Side-chain changes in an antibody against a Limosilactobacillus fermentum protein

The target is an alpha/beta hydrolase fold-3 domain-containing protein from Limosilactobacillus fermentum, or a portion of it: MNSRRVIKQDVWIERPDHSNLRLAIFRAKQVATKHPATGILWLHGGGYALETAENALVYAEQLVADGRSVMVAPEYTTSALAPYPAALDDCYLALTWLRDNATRFGVNPNQLVVGGDSAGEGLTAAVCLRARDQGDVKIDW

The starting binder is an antibody Fv, made of heavy-chain and light-chain variable domains: VH: QVQLVQSGAEVKKPGASVKVSCKAFGYISTAYIIHWVRQAPGQGLEWVGWILIDSGKTNYAQKFQGRVTMTRDTSISTAYMELSRLRSDDTAVYYCARLNGSHQILDIWGQGTMVTVSS VL: DIQMTQSPSSVSASVGDRVTIACRASESVWRVLNWYQQRPGKAPQLLIYAASKLHSGVPSRFSGSGSGTDFTLTINSLQPEDFATYYCQQYLDEPWTFGGGTKLEIK

Modelled complex:
Amino acid sequence: MNSRRVIKQDVWIERPDHSNLRLAIFRAKQVATKHPATGILWLHGGGYALETAENALVYAEQLVADGRSVMVAPEYTTSALAPYPAALDDCYLALTWLRDNATRFGVNPNQLVVGGDSAGEGLTAAVCLRARDQGDVKIDW
Amino acid sequence: QVQLVQSGAEVKKPGASVKVSCKAFGYISTAYIIHWVRQAPGQGLEWVGWILIDSGKTNYAQKFQGRVTMTRDTSISTAYMELSRLRSDDTAVYYCARLNGSHQILDIWGQGTMVTVSS
Amino acid sequence: DIQMTQSPSSVSASVGDRVTIACRASESVWRVLNWYQQRPGKAPQLLIYAASKLHSGVPSRFSGSGSGTDFTLTINSLQPEDFATYYCQQYLDEPWTFGGGTKLEIK
């Protein structure tokens, strides 16, 4: 279901091996308030780019439409395509990209959260642990 | 150190096609994205679309959908833009530019290729 | 499509002057806005990205400001090499769109 209050945009970022990682960015159409938005890294529970984008729109409608959050959903490498840590590396790359690009989307780089559904919850925990251990990205939660 | 070098100027008649090349120097992999932007004489810049070099996936501005085809040959590090059914208002300089994925900006541009469409 | 409007369409100025160029988007582009410089016969060159961040190698006399729909490029203490055409460009949403340009001419 597509929301007229939420815009989806695809961007591609470069992995260390120079391959492309797709990020689906969800944001509200309305101008953000004068307060910076929360940045949400959304980690899907399974699947593939097209269905992931559609499923994430349902969550984006709930989390993003009021203009107080911006959601980034990476099309990370699933375990079907590459073993651990490929998915985690992709998700962490997307997190650092969100931090580095936060301000141009009206996002506070100190208000980043990581979430996901079902199987994506395990990746959420792993991303949070890596961010804590490396200390280079602050996650609010 | 990345450079984009484009093919030379072309003169075409209405109804013909043109294929502009954009060769990349300094790349060590096939994973990059090339955008195409045109500029009519004395006018501003107009985005045409992009191509993902590793997969060949494309996205075109709706204005060009059905007339533009972007392709690549990874063996020679070259991207192509072909525009068909040329009209006089397609007369422009056509630029290729590389997307910098970190900031999502066009930071490296080719020198441009003048395409003149005249009867 | 997001339409970008620049003003003025041209400006005459002298070396050493301060010049301000305006850009307006038809809907919010947040801070997802670039400024380019184009010298006659040359490809555009990126000056500023994300509304206010100077691209590598760009002199500090260039600055950008704004967010949402209203943006400004300021050039302090014009130099001879600054006489060119300047374009804003949004890259929030496809199709990517450019302003009509502002030609900066020597007085």

The site on the target combines strand residues, including W12, I13, E14, N20 and R27, with a helix bearing W97, R104 and F105 and a loop bearing K34, H35 and P36. Numbering runs sequentially along each chain and follows no antibody scheme. All structures and outcomes here are computed predictions, plausible but untested by experiment.

How does predicted affinity respond to R to Q at light-chain position 31? It holds about steady. This change in CDR-L1 removes a positive charge but keeps a long polar side chain. Neither version can be placed reliably on the target, so contacts offer no explanation, and the starting sequence remains the working design.

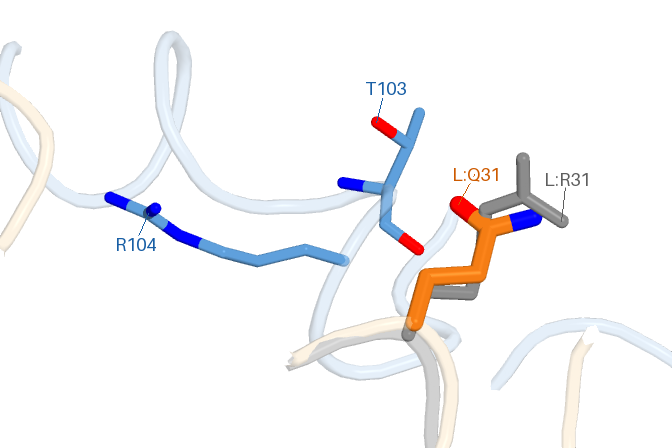
R to Q at light-chain position 31 is shown with target T103 and R104, with the old side chain gray, the new one orange and target residues blue. Each close-up shows one of several predicted models, with close polar atoms joined by dashes; the text counts only contacts that most of the models share.

Does I to E at heavy-chain position 28 improve predicted binding, or is it a liability? It is a predicted liability. A branched hydrocarbon in CDR-H1 becomes an acid, which is generally costlier to bury. With no trustworthy pose we cannot tell whether that matters here, and the isoleucine stays.

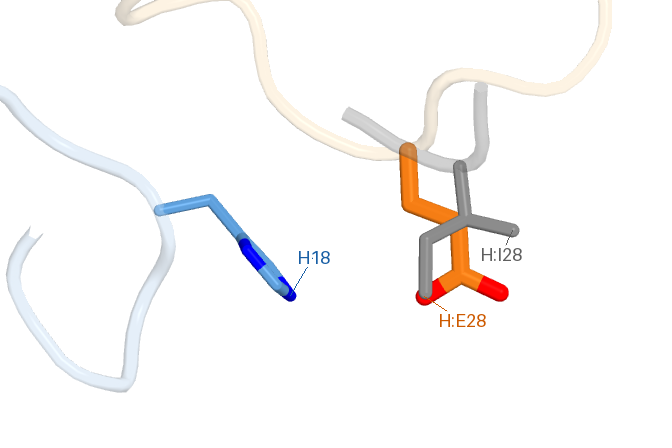
I to E at heavy-chain position 28 is shown with target H18.

Does the variant with L to V at heavy-chain position 52 outperform the working design? No, it is predicted to underperform. Valine keeps this CDR-H2 position hydrophobic but is one carbon shorter and branches closer to the backbone. Lost reach is a possible cause, though the docking is too uncertain to confirm it. Leucine is retained.

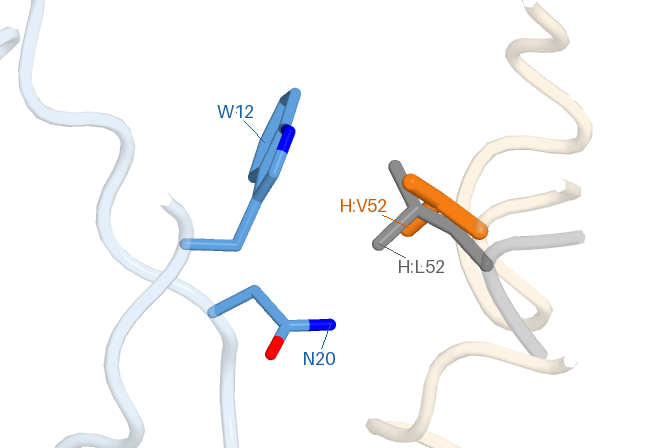
L to V at heavy-chain position 52 is shown with target W12 and N20.

What happens to predicted affinity with V to Y at light-chain position 32? It falls. A compact side chain in CDR-L1 gives way to a large aromatic ring. The position may have little room, but that is only an inference while the binder has no settled orientation. The change is dropped.

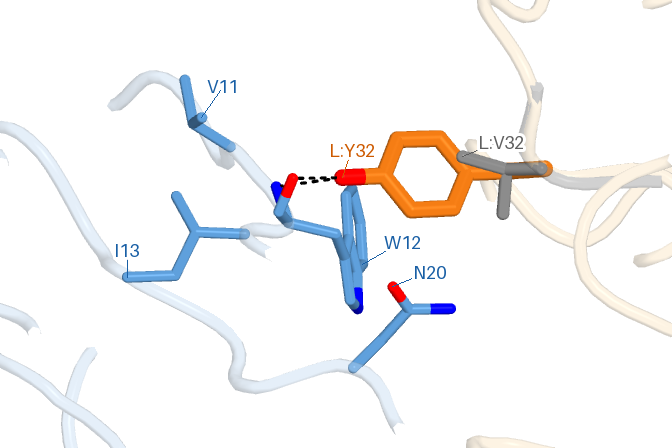
V to Y at light-chain position 32 is shown with target V11, W12, I13 and N20, the old binder overlaid on the new pose.

Do G to I at heavy-chain position 101 and W to M at light-chain position 30 together help binding, or hinder it? They are predicted to hinder it. CDR-H3 trades a flexible glycine for a branched side chain, while CDR-L1 loses a broad ring. No dependable contacts are available, and either change could be responsible. Neither is kept.

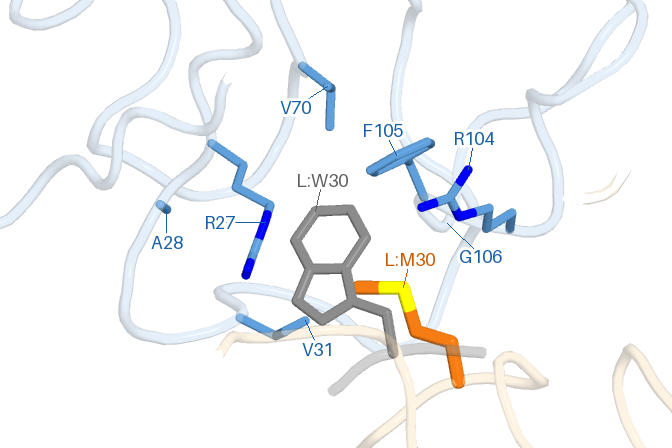
W to M at light-chain position 30 is shown with target R27, A28, V31, V70, R104, F105 and G106.

Does a variant with W to L at heavy-chain position 50 and L to E at light-chain position 92 beat the working design? No, its predicted binding is weaker. Both changes remove hydrophobic surface, from CDR-H2 and CDR-L3 respectively. The pose remains unresolved and their effects cannot be separated, so both are set aside.

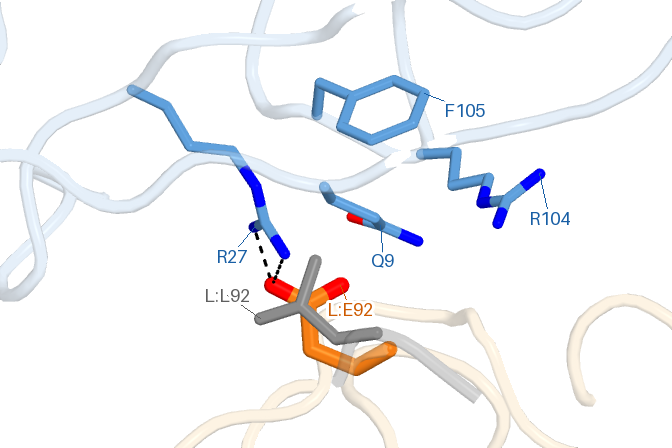
L to E at light-chain position 92 is shown with target Q9, R27, R104 and F105.

Which way does predicted affinity move with I to V at heavy-chain position 33? It moves down. This CDR-H1 side chain loses just one carbon, which suggests that its length matters, although there is no reliable interface to show why. Isoleucine stays.

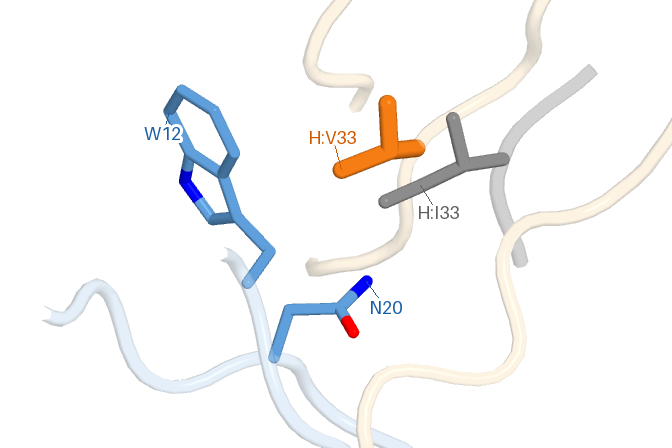
I to V at heavy-chain position 33 is shown with target W12 and N20.

Is G to E at heavy-chain position 101 an asset to binding, or a liability? In the prediction it is a liability. Glutamate brings both negative charge and a less flexible backbone to CDR-H3. The uncertain placement cannot distinguish these effects, and the working design is still the starting sequence.

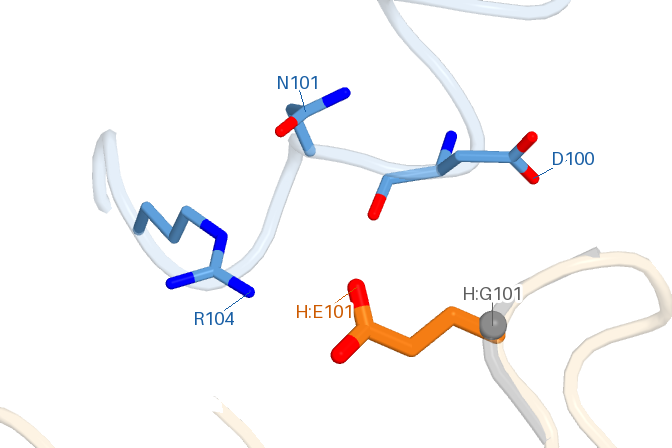
G to E at heavy-chain position 101 is shown with target D100, N101 and R104, the old binder overlaid on the new pose.

Does the variant with Y to D at light-chain position 91 outperform the working design? Yes, it is predicted to do so by a wide margin. With tyrosine in this CDR-L3 position, the binder has no well-defined place on the target. With aspartate it has one, and the new carboxylate forms a salt bridge with R104 on the target helix. Tyrosine cannot offer arginine an opposite charge, so this pairing probably anchors the complex. The variant becomes the working design.

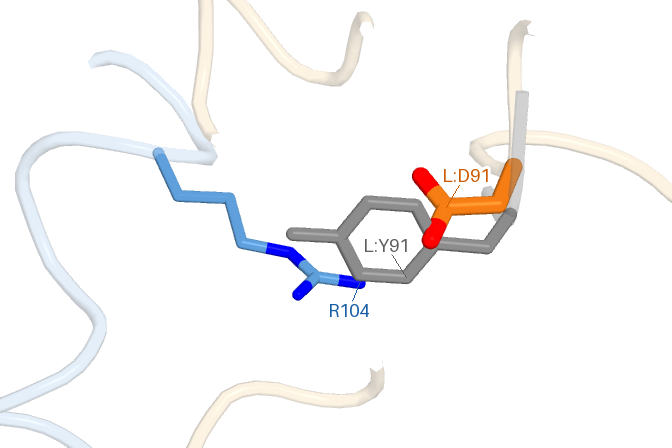
Y to D at light-chain position 91 is shown with target R104.

What does D to L at heavy-chain position 54 do to predicted affinity? It lowers it sharply. The aspartate in CDR-H2 rests against target N20 and makes a hydrogen bond to it. Leucine's side chain cannot make such a bond, and the whole pose becomes uncertain again. A bulky hydrocarbon seems poorly suited to this polar neighbor, so aspartate remains.

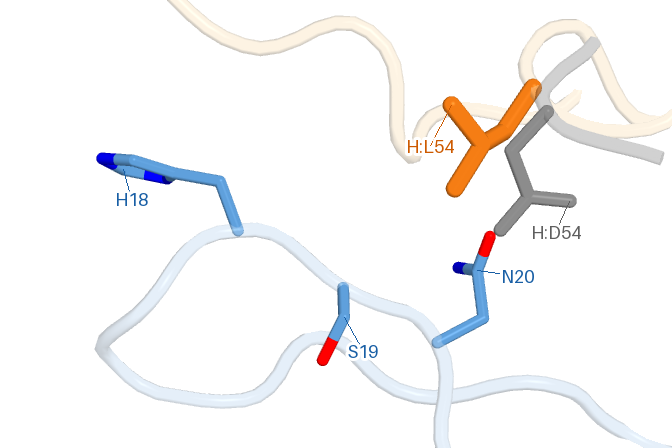
D to L at heavy-chain position 54 is shown with target H18, S19 and N20.

Does G to M at heavy-chain position 101 improve binding, or weaken it? It improves predicted binding. Glycine only grazes target W12, I13 and W97, whereas methionine lies against target W12, I13 and E14. Its long, flexible side chain plausibly fills space along the strand. That appears to outweigh two losses: the hydrogen bond from heavy-chain D54 to target N20, and the packing of heavy-chain Q104 against target R104.

Size alone may not suffice, given the earlier glutamate and isoleucine variants. Both of those lack light-chain D91, however, and the isoleucine comes with a second change, so the comparison is loose. Methionine is carried forward.

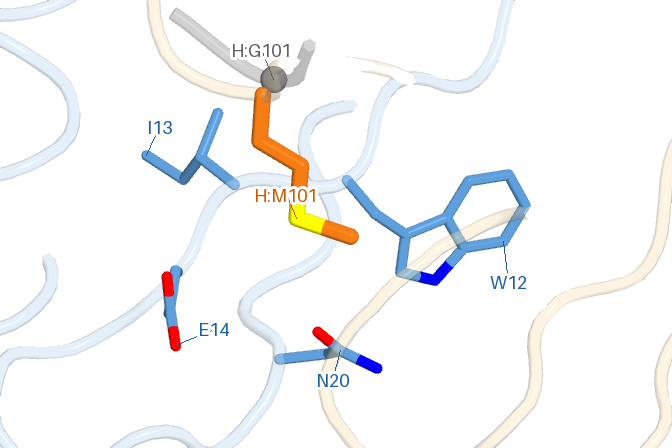
G to M at heavy-chain position 101 is shown with target W12, I13, E14 and N20.

Does a variant with S to G at heavy-chain position 29 and D to S at heavy-chain position 54 surpass the working design? Yes, it is expected to bind better. Heavy-chain S29 sits against target H18, while its glycine replacement keeps no consistent contact. At position 54, the aspartate now merely brushes target N20, and serine restores a hydrogen bond to it. A small hydroxyl may fit there more easily, but the glycine could also help by relaxing CDR-H1. Both changes are kept, with neither credited alone.

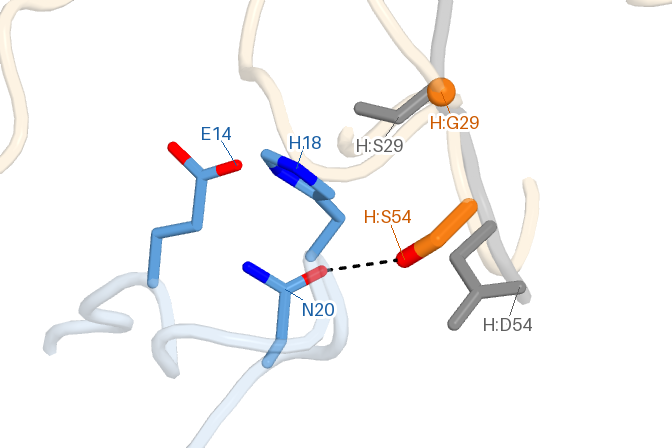
S to G at heavy-chain position 29 and D to S at heavy-chain position 54 are shown with target E14, H18 and N20.

How does predicted affinity respond to K to M at heavy-chain position 57? It stays roughly level. Both side chains lean on target W12 from CDR-H2. Lysine's hydrocarbon stem can cover an aromatic ring much as methionine does, which suggests that the charged tip matters little here. The working design keeps lysine.

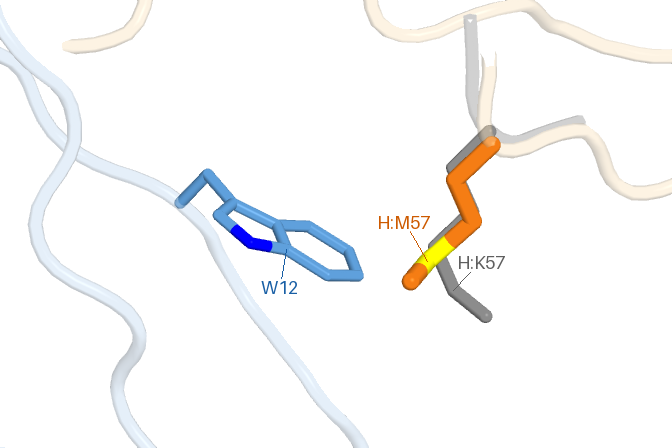
K to M at heavy-chain position 57 is shown with target W12.

Does V to A at light-chain position 32 benefit binding, or is it a liability? It is a predicted benefit. Both residues touch target R104, but alanine adds a hydrogen bond between its own backbone and that of the arginine. The smaller side chain probably lets CDR-L1 approach the helix more closely.

Neighboring contacts shift too. Light-chain W30 leaves target V70 and gains target K34 and H35, while heavy-chain Q104 returns to target R104 and heavy-chain H103 loses its backbone hydrogen bond to that residue. Alanine joins the working design.

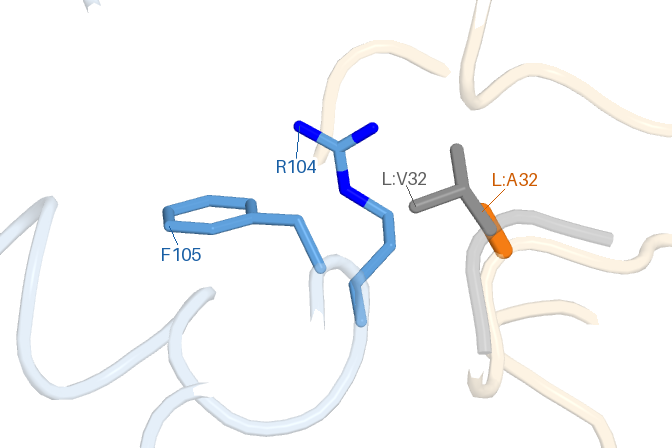
V to A at light-chain position 32 is shown with target R104 and F105.

Does the variant with A to L at light-chain position 32 outperform the working design? No, it is predicted to underperform. Leucine still contacts target R104, but the bond between their backbones disappears. Light-chain W30 also loses target K34 and H35, and light-chain R31 loses target T103. Backbone hydrogen bonds gained from heavy-chain H103 to target R104 and from light-chain L92 to target R27 apparently do not compensate. Taken with tyrosine and valine, this suggests that bulk here holds the loop away from the helix. Alanine stays.

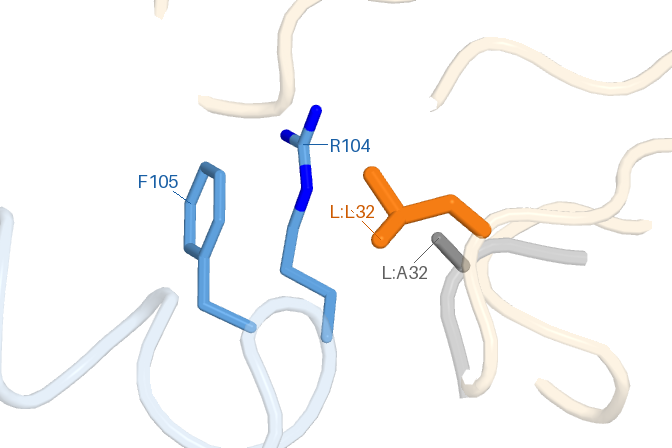
A to L at light-chain position 32 is shown with target R104 and F105.

The best design overall carries heavy-chain G29, S54 and M101 with light-chain A32 and D91, and is predicted to bind far better than the start, with a confidently modelled interface. Its sequence is: VH: QVQLVQSGAEVKKPGASVKVSCKAFGYIGTAYIIHWVRQAPGQGLEWVGWILISSGKTNYAQKFQGRVTMTRDTSISTAYMELSRLRSDDTAVYYCARLNMSHQILDIWGQGTMVTVSS VL: DIQMTQSPSSVSASVGDRVTIACRASESVWRALNWYQQRPGKAPQLLIYAASKLHSGVPSRFSGSGSGTDFTLTINSLQPEDFATYYCQQDLDEPWTFGGGTKLEIK

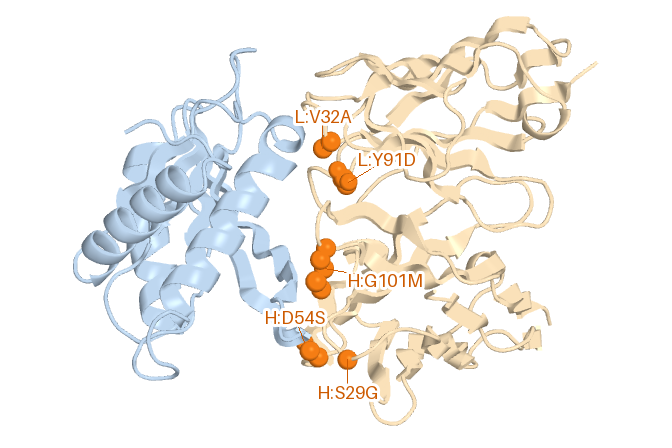
The whole final complex is shown with the target pale blue, the binder pale orange and the side chains that differ from the start as orange spheres.

What, then, does this target want from a binder? At the helix, the predictions favor an aspartate at light-chain position 91 to pair with target R104, and a small residue at light-chain position 32, where the backbones of light-chain R31 and A32 both bond to that of the same arginine. Nearby, light-chain W30 spreads over the target's K34 to P36 loop, F105 and G106. Light-chain L92 meets target R27 and F105, and light-chain D93 forms a salt bridge with target R27, though none of these three binder residues is tested alone.

Along the strands, the predictions favor hydrophobic cover for target W12, supplied by heavy-chain I33, W50 and L52, with either lysine or methionine at heavy-chain position 57. They favor a flexible methionine at heavy-chain position 101 against target W12 to E14, and a small polar residue at heavy-chain position 54 facing target N20. Heavy-chain S102 and Q104 complete the modelled interface, the first bonding to the helix and the second spanning helix and strand.

The predictions disfavor bulk at light-chain position 32, tyrosine at light-chain position 91 and leucine at heavy-chain position 54. With less structural support, they also argue against shortening heavy-chain I33 or L52, and against glutamate at heavy-chain position 28 or 101.